Tuning a nanobody against 8-oxo-dGTP diphosphatase

The target is 8-oxo-dGTP diphosphatase from Rubritalea, a type of enzyme that breaks down an oxidized nucleotide before it can enter DNA. The site spans several strands, their neighboring loops and the end of a helix, and offers a mix of charged, polar and hydrophobic side chains.

Target sequence: MPTDSRMSAEISSEARIMEVVCAVLFDQQGKVLVCQRPEGKMLAGKWEFPGGKVDAGESFEEALHREMHEELDCEVLIRRKLSPVLHAYESLTIRLHPFVCSLGEDLPRALEHAAISWVESSELNNLDLACADREIANELLLSS

Starting nanobody: EVQLVESGGGLVQAGGSLRLSCVASGIDLSDSILAWYRQPPGNERDWVATIMDEKLNYADSVKGRFTVSRDNAKNTLYLQMNSLEPEDTATYYCWDFVYLIWGQGTLVTVSS

A model of the two together, with the target as the first chain:
């Protein structure tokens, strides 16, 4: 099981910003996929949009497709890149790049997360989301 | 600037029909994932129906009565509502999942 790449500051300098991608992934009913962080890790039990750290030499889109395969064993269609969210945790700052995606034919499987769930966007306020993911969820709920 | 504008709401008797329109500007609806939501008075917005890559999904409460369609030439999403019930009374909104934008809504009132 890979380490939690969204929260790792493994070899980073003290001031480094970690580039992270995530999928705002909709199913055919317009529900969005959220994934629960496994036990024994930082922010264990909190919910997040699936994704991970951008590796050296990858584009953001390449990282996103790799993470969807690794974490969920599914293919997604990237529809639009959203504005990034910068979030400072105690020992680490991340820049989270969300992508609106639609699901292909295959259903996702929880390969790395404790759980995955399809929820209505309105239900996102009721989930214990990680802080950066909360900011994305708020954008999904705000308009008009 | 991206905008969605709903129209076609009004007062209708139970059993009646209405067709709602959602006209988009600043975006091309053919490449988007679109939905209708509704907000009954004093309640939260509820999902009604979604069109994604020509696949249609409907909430159980409206299946068989409501039909979504899209006219790409007019850049317009439609909601045909038949066999209306008083419980269908709500402000109806169109929503674009790709651009994360709501319309301003159109009020449908179904009288008994």
């Amino acid at each position: 099981m890979p380490t939690d790449s969204r929260m790792s500051a493994e070899i980073s300098s003290e001031a480094r910003i970690m580039e992270v991608v995530c999928a705002v992934l909709f199913d055919q009913q317009g529900k969005v996929l959220v994934c629960q962080r496994p036990e024994g890790k930082m922010l264990a039990g909190k919910w997040e949009f699936p994704g991970g750290k951008v590796d050296a030499g990858e584009s953001f889109e390449e990282a996103l497709h790799r993470e969807m395969h690794e974490e969920l064993d599914c293919e997604v269609l990237i529809r639009r890149k959203l504005s990034p969210v910068l979030h400072a945790y105690e020992s680490l700052t991340i820049r989270l790049h969300p992508f609106v995606c639609s699901l292909g034919e295959d259903l996702p499987r929880a390969l790395e997360h404790a759980a995955i769930s399809w929820v209505e966007s309105s239900e996102l306020n009721n989930l214990d989301l990680a802080c950066a993911d909360r900011e994305i969820a708020n954008e999904l709920l705000l308009s008009s | 600037e991206v905008q969605l504008v709903e129209s076609g709401g009004g007062l209708v008797q139970a059993g009646g029909s209405l067709r709602l329109s959602c006209v988009a500007s600043g975006i091309d609806l053919s490449d988007s994932i679109l939905a209708w939501y509704r907000q009954p008075p004093g309640n939260e917005r509820d999902w009604v129906a979604t069109i994604m890559d020509e696949k249609l999904n409907y909430a159980d409460s409206v299946k068989g009565r409501f039909t979504v369609s899209r006219d790409n030439a007019k850049n317009t999403l439609y909601l045909q509502m038949n066999s209306l019930e008083p419980e269908d009374t709500a402000t109806y909104y169109c929503w674009d999942f790709v651009y994360l934008i709501w319309g301003q809504g159109t009020l449908v009132t179904v009288s008994s």

Each candidate is made from, and compared with, the parent sequence, meaning the best design so far. All structures and outcomes here are computed predictions, with no experimental check. Residues are numbered sequentially along each chain, without an antibody numbering scheme.

The first candidate carries N57F in CDR2, the second of the nanobody's three binding loops, where Asn57 rests against the target's Gln28. It is predicted to bind far better. Phe57 keeps that contact, and the binder's framework Trp47 gains a hydrogen bond to the Gln28 backbone. The broad ring probably gives the glutamine a better surface to lie on. This candidate becomes the parent sequence.

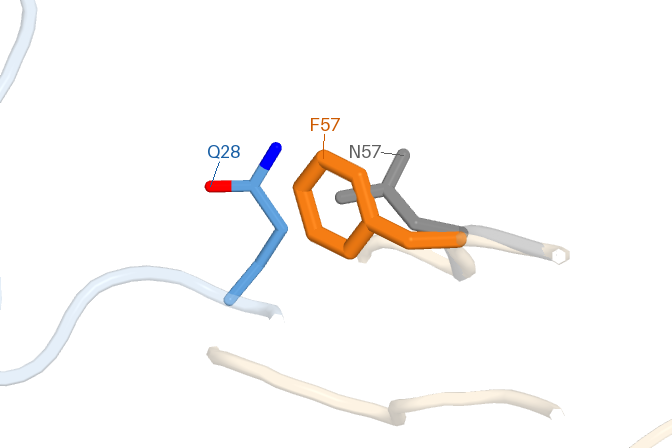
N57F beside target Gln28, with the old binder laid onto the new pose, the old side chain in gray, the new one in orange and the target in blue. Only one of the repeated predictions is pictured each time, with dashes for its possible hydrogen bonds; the discussion ignores those that don't recur across predictions.

In CDR3, I101R replaces an isoleucine that only grazes the target's Ser143. Predicted binding is essentially unchanged. Arg101 finds no lasting partner, which suggests that this position contributes little to the interface. The parent sequence keeps Ile101.

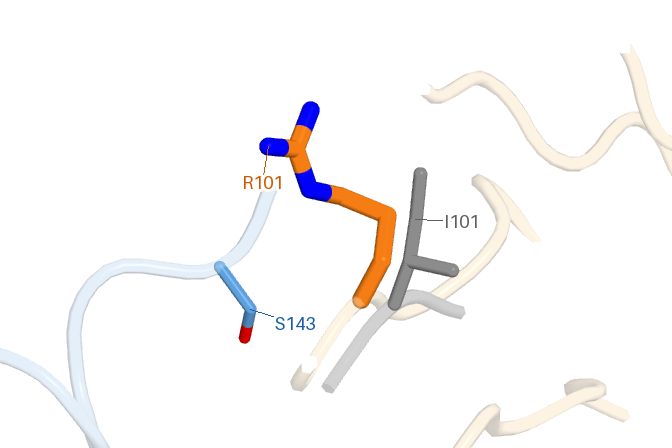
I101R near target Ser143.

F97Y adds a hydroxyl to a CDR3 ring that sits against the target's Phe26 and Gly30. The mutation is predicted to weaken binding. Tyr97 retains both contacts and even forms hydrogen bonds to the target backbone at Gln28 and Gly30. Those bonds may fail to repay the cost of taking a polar group out of water. Phe97 stays.

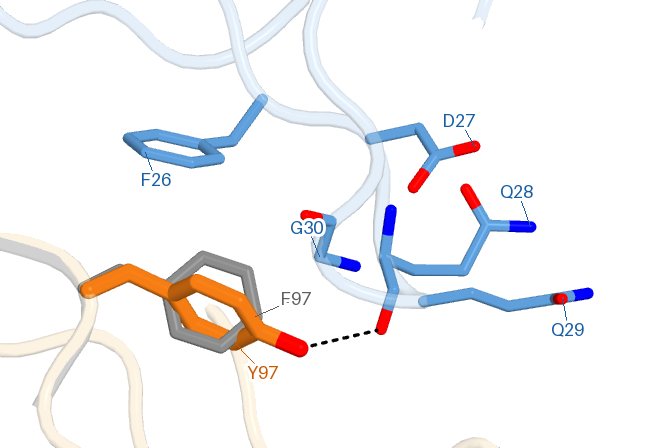
F97Y with the target stretch from Phe26 to Gly30.

Two residues along, Y99E puts an acid in place of the tyrosine lying against the target's Arg80. This is predicted to destabilize the complex, and is not kept. Glu99 makes a salt bridge and a backbone hydrogen bond with Arg80, but the ring's packing is gone. Arginine's flat, charged end often sits well on an aromatic face, which may be worth more here than an exposed charge pair.

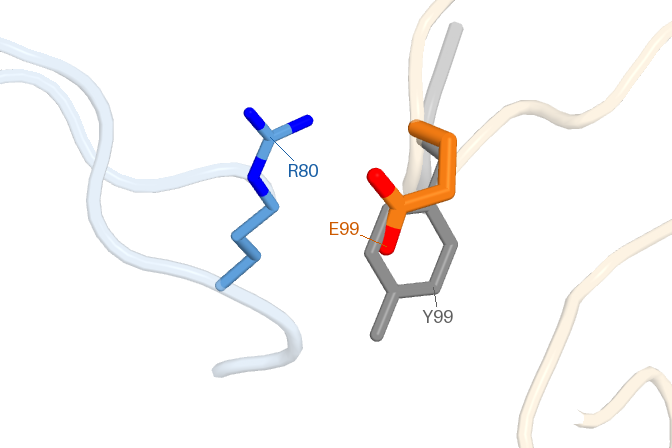
Y99E beside target Arg80.

F97H returns to the binder's phenylalanine over target Phe26 and Gly30. The candidate is predicted to bind worse and is set aside. His97 touches the same two residues with a smaller, more polar ring. Taken with the tyrosine result, this hints that the patch prefers a nonpolar partner.

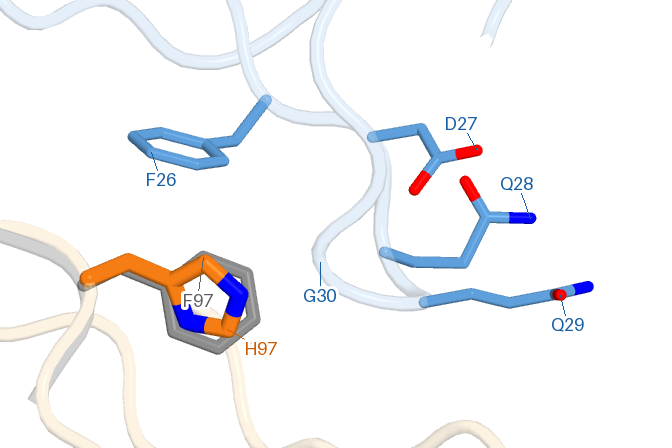
F97H with target residues Phe26 through Gly30.

I33E/T50S/M52T changes two loops at once. In CDR1, Ile33 leans on the target's Arg79, while in CDR2, Thr50 hydrogen bonds to the backbone of target Gln28 and Met52 packs against that same residue. The trio is predicted to diminish binding sharply and is dropped. No reliable bound arrangement emerges, so there are no new contacts to read. Losing two hydrophobic side chains is a plausible cause, but no single mutation can be blamed.

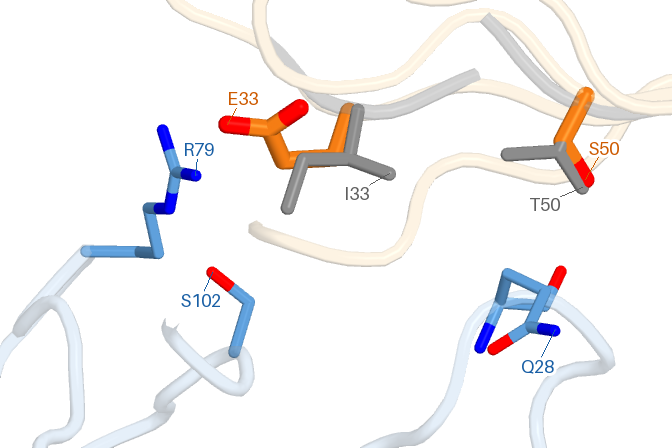
I33E and T50S, with the variant laid onto the earlier design's pose, near target Gln28, Arg79 and Ser102.

K55R exchanges one positive residue for another in CDR2, where Lys55 forms a salt bridge with the target's Glu105. Binding is predicted to stay about level, so the lysine remains. Arg55 holds no persistent contact with the target, suggesting that this bridge adds little.

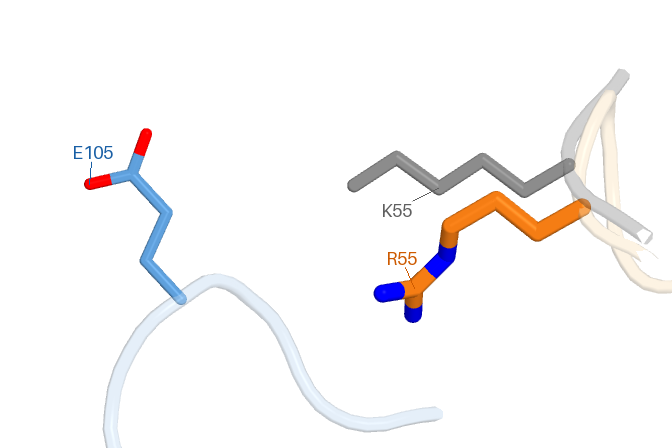
K55R near target Glu105.

L29I/D31E/I33V makes three conservative changes in CDR1. The binder's Leu29 has no stable contact with the target, Asp31 just brushes target Arg79, and Ile33 packs against it. Together they are predicted to boost binding, and all three enter the parent sequence. Ile29, Glu31 and Val33 repeat the pattern of their predecessors, so the contacts do not explain the gain.

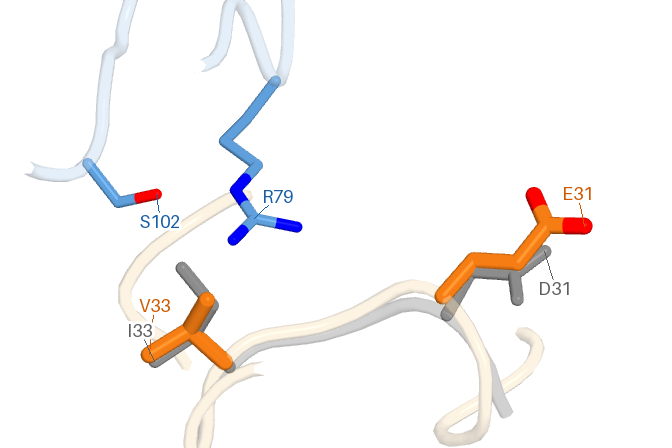
I33V and D31E with target Arg79 and Ser102.

V33W/W95L enlarges the valine that touches the target's Arg79 and shrinks a CDR3 tryptophan that rests on the target's Ser143. The pair is predicted to destabilize the complex severely and is discarded. The nanobody can no longer be placed with confidence. Crowding at position 33, loss of the large ring at 95, or both could be responsible.

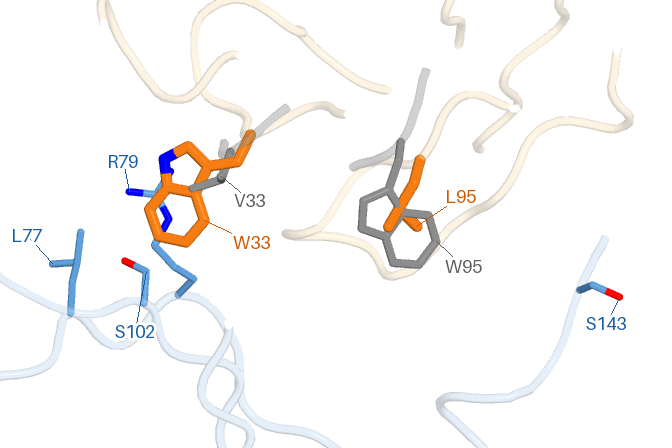
V33W and W95L with target Leu77, Arg79, Ser102 and Ser143.

Next comes D53S/L100M. Asp53 in CDR2 forms a salt bridge with target Arg79, and Leu100 in CDR3 nestles among the target's Phe26, Leu82 and Leu140. This candidate is predicted to bind worse. Ser53 offers Arg79 a hydrogen bond but no charge, while Met100 keeps Phe26 and Leu140 and trades Leu82 for the target's Ser143. Either the lost charge pair or a looser hydrophobic fit could account for the result. Neither mutation is retained.

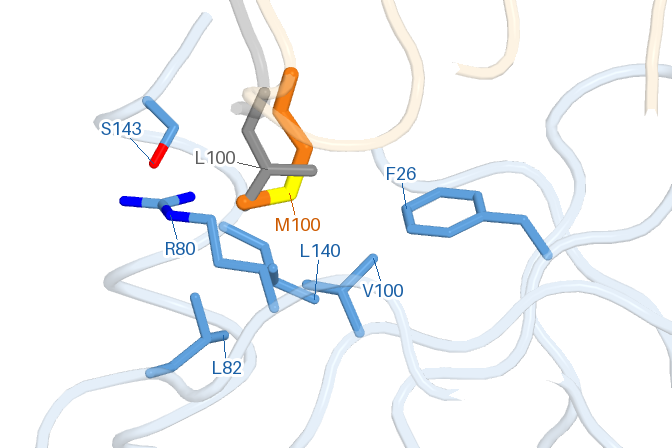
L100M among target Phe26, Arg80, Leu82, Val100, Leu140 and Ser143.

Y99I swaps the tyrosine on target Arg80 for a branched, hydrophobic side chain. The change is predicted to diminish binding, and Tyr99 stays. Ile99 scarcely reaches the arginine. With both glutamate and isoleucine falling short, the likely asset here is tyrosine's long, flat shape.

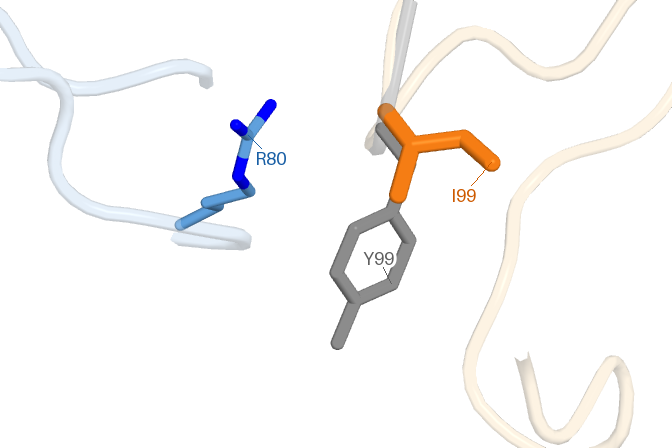
Y99I beside target Arg80.

D53E/F97M lengthens the acid paired with target Arg79 and replaces the ring that now touches target Phe26, Gln28 and Gly30. The combination is predicted to strengthen binding and becomes the parent sequence. Glu53 preserves the salt bridge, Met97 contacts only Phe26, and the binder's Trp95 gains a contact with Gly30. Flexible, nonpolar methionine may let the tryptophan settle in, though the longer acid could equally be the source of the gain.

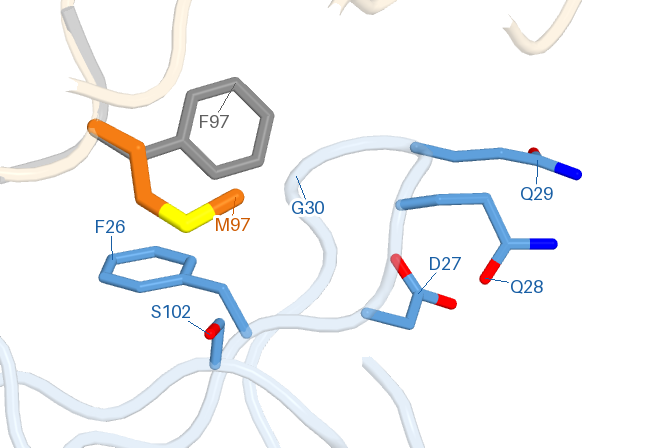
F97M with target Phe26 through Gly30 and Ser102.

W95I changes that tryptophan alone, as it lies across the target's Phe26 and Gly30. The candidate is predicted to bind far worse. Ile95 makes no consistent contact, and two other interactions disappear: binder Met52 with target Ser102, and binder Met97 with target Phe26. The large ring appears both to cover the target and to support the surrounding interface, and it stays in the parent sequence.

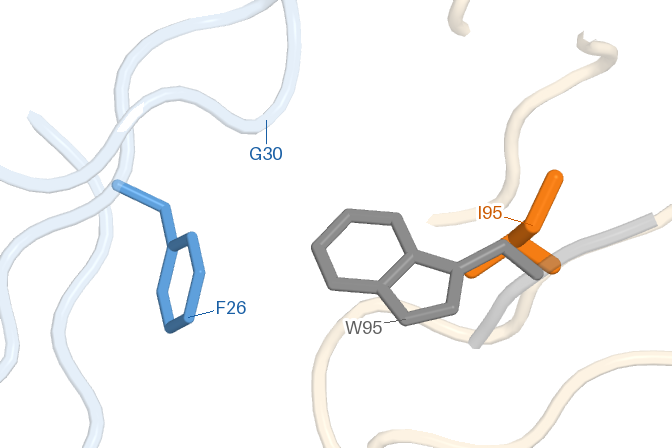
W95I with target Phe26 and Gly30.

E31D/F57N restores two starting residues. The binder's Glu31 has no regular partner at this stage, while Phe57 lies against target Gln28. The reversal is predicted to weaken binding greatly and is not adopted. Asp31 skims target Arg79, and Asn57 still touches Gln28. Since N57F alone had a large effect earlier, losing the ring is the likelier cause.

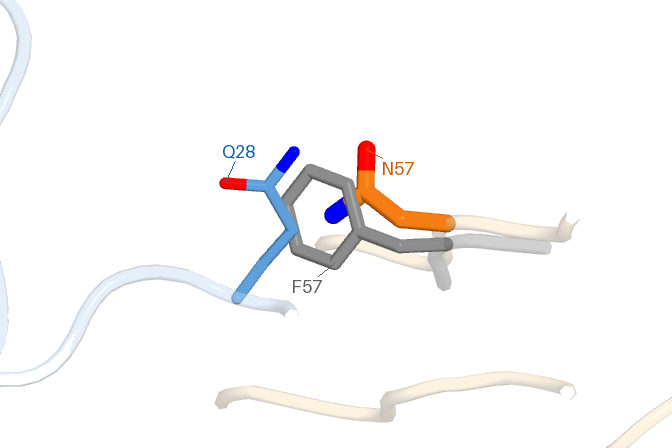
F57N beside target Gln28.

V98T/Y99A/L100A alters three consecutive CDR3 residues. Val98 touches target Arg79 and Arg80 and makes a backbone hydrogen bond to the latter, Tyr99 lies on Arg80, and Leu100 fits among the target's Phe26, Leu82, Val100 and Leu140. These mutations are predicted to destabilize the complex greatly, leaving no dependable bound structure. Stripping so much packing surface probably removes an anchor, although the three effects cannot be separated. The parent sequence stands.

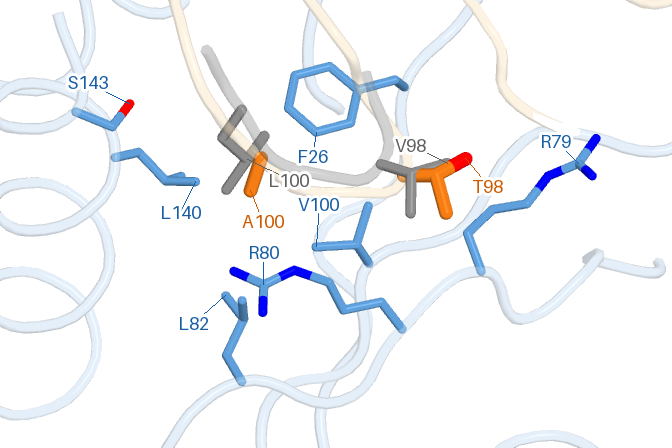
L100A and V98T with target Phe26, Arg79, Arg80, Leu82, Val100, Leu140 and Ser143.

The best design overall is the one reached with D53E/F97M, carrying L29I/D31E/I33V/D53E/N57F/F97M in all. It is predicted to bind far better than the starting nanobody, and its interface is modelled with confidence.

Final sequence: EVQLVESGGGLVQAGGSLRLSCVASGIDISESVLAWYRQPPGNERDWVATIMEEKLFYADSVKGRFTVSRDNAKNTLYLQMNSLEPEDTATYYCWDMVYLIWGQGTLVTVSS

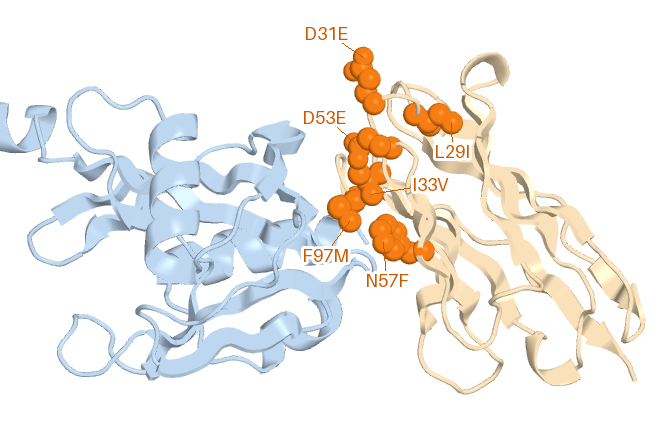
The final complex, with the target in pale blue, the binder in pale orange and the side chains that differ from the start as orange spheres.

The predictions favor a binder that covers the target's Phe26 and its surroundings with nonpolar side chains: a large tryptophan at 95, methionine or phenylalanine at 97, and leucine at 100 reaching toward target Leu82, Val100 and Leu140. At the target's Gln28 and Gln29 loop, they favor an aromatic ring at binder position 57, accompanied by hydrogen bonds from the binder's Tyr37, Trp47 and Thr50 to the target backbone. The target's two arginines take different partners. Arg79 pairs with an acid at 53, while Arg80 is best served by the ring of Tyr99, with Val98 alongside.

The predictions argue against polar rings at binder position 97, against giving up the aromatic side chains at 57, 95 or 99, and against removing several packing residues at once. Drastic changes at 33 also fare badly, though they appear only alongside other mutations, while positions 55 and 101 accept arginine with little effect. On this surface, an added hydrogen bond or salt bridge is not enough to improve predicted binding, and close, largely nonpolar packing is the feature to protect.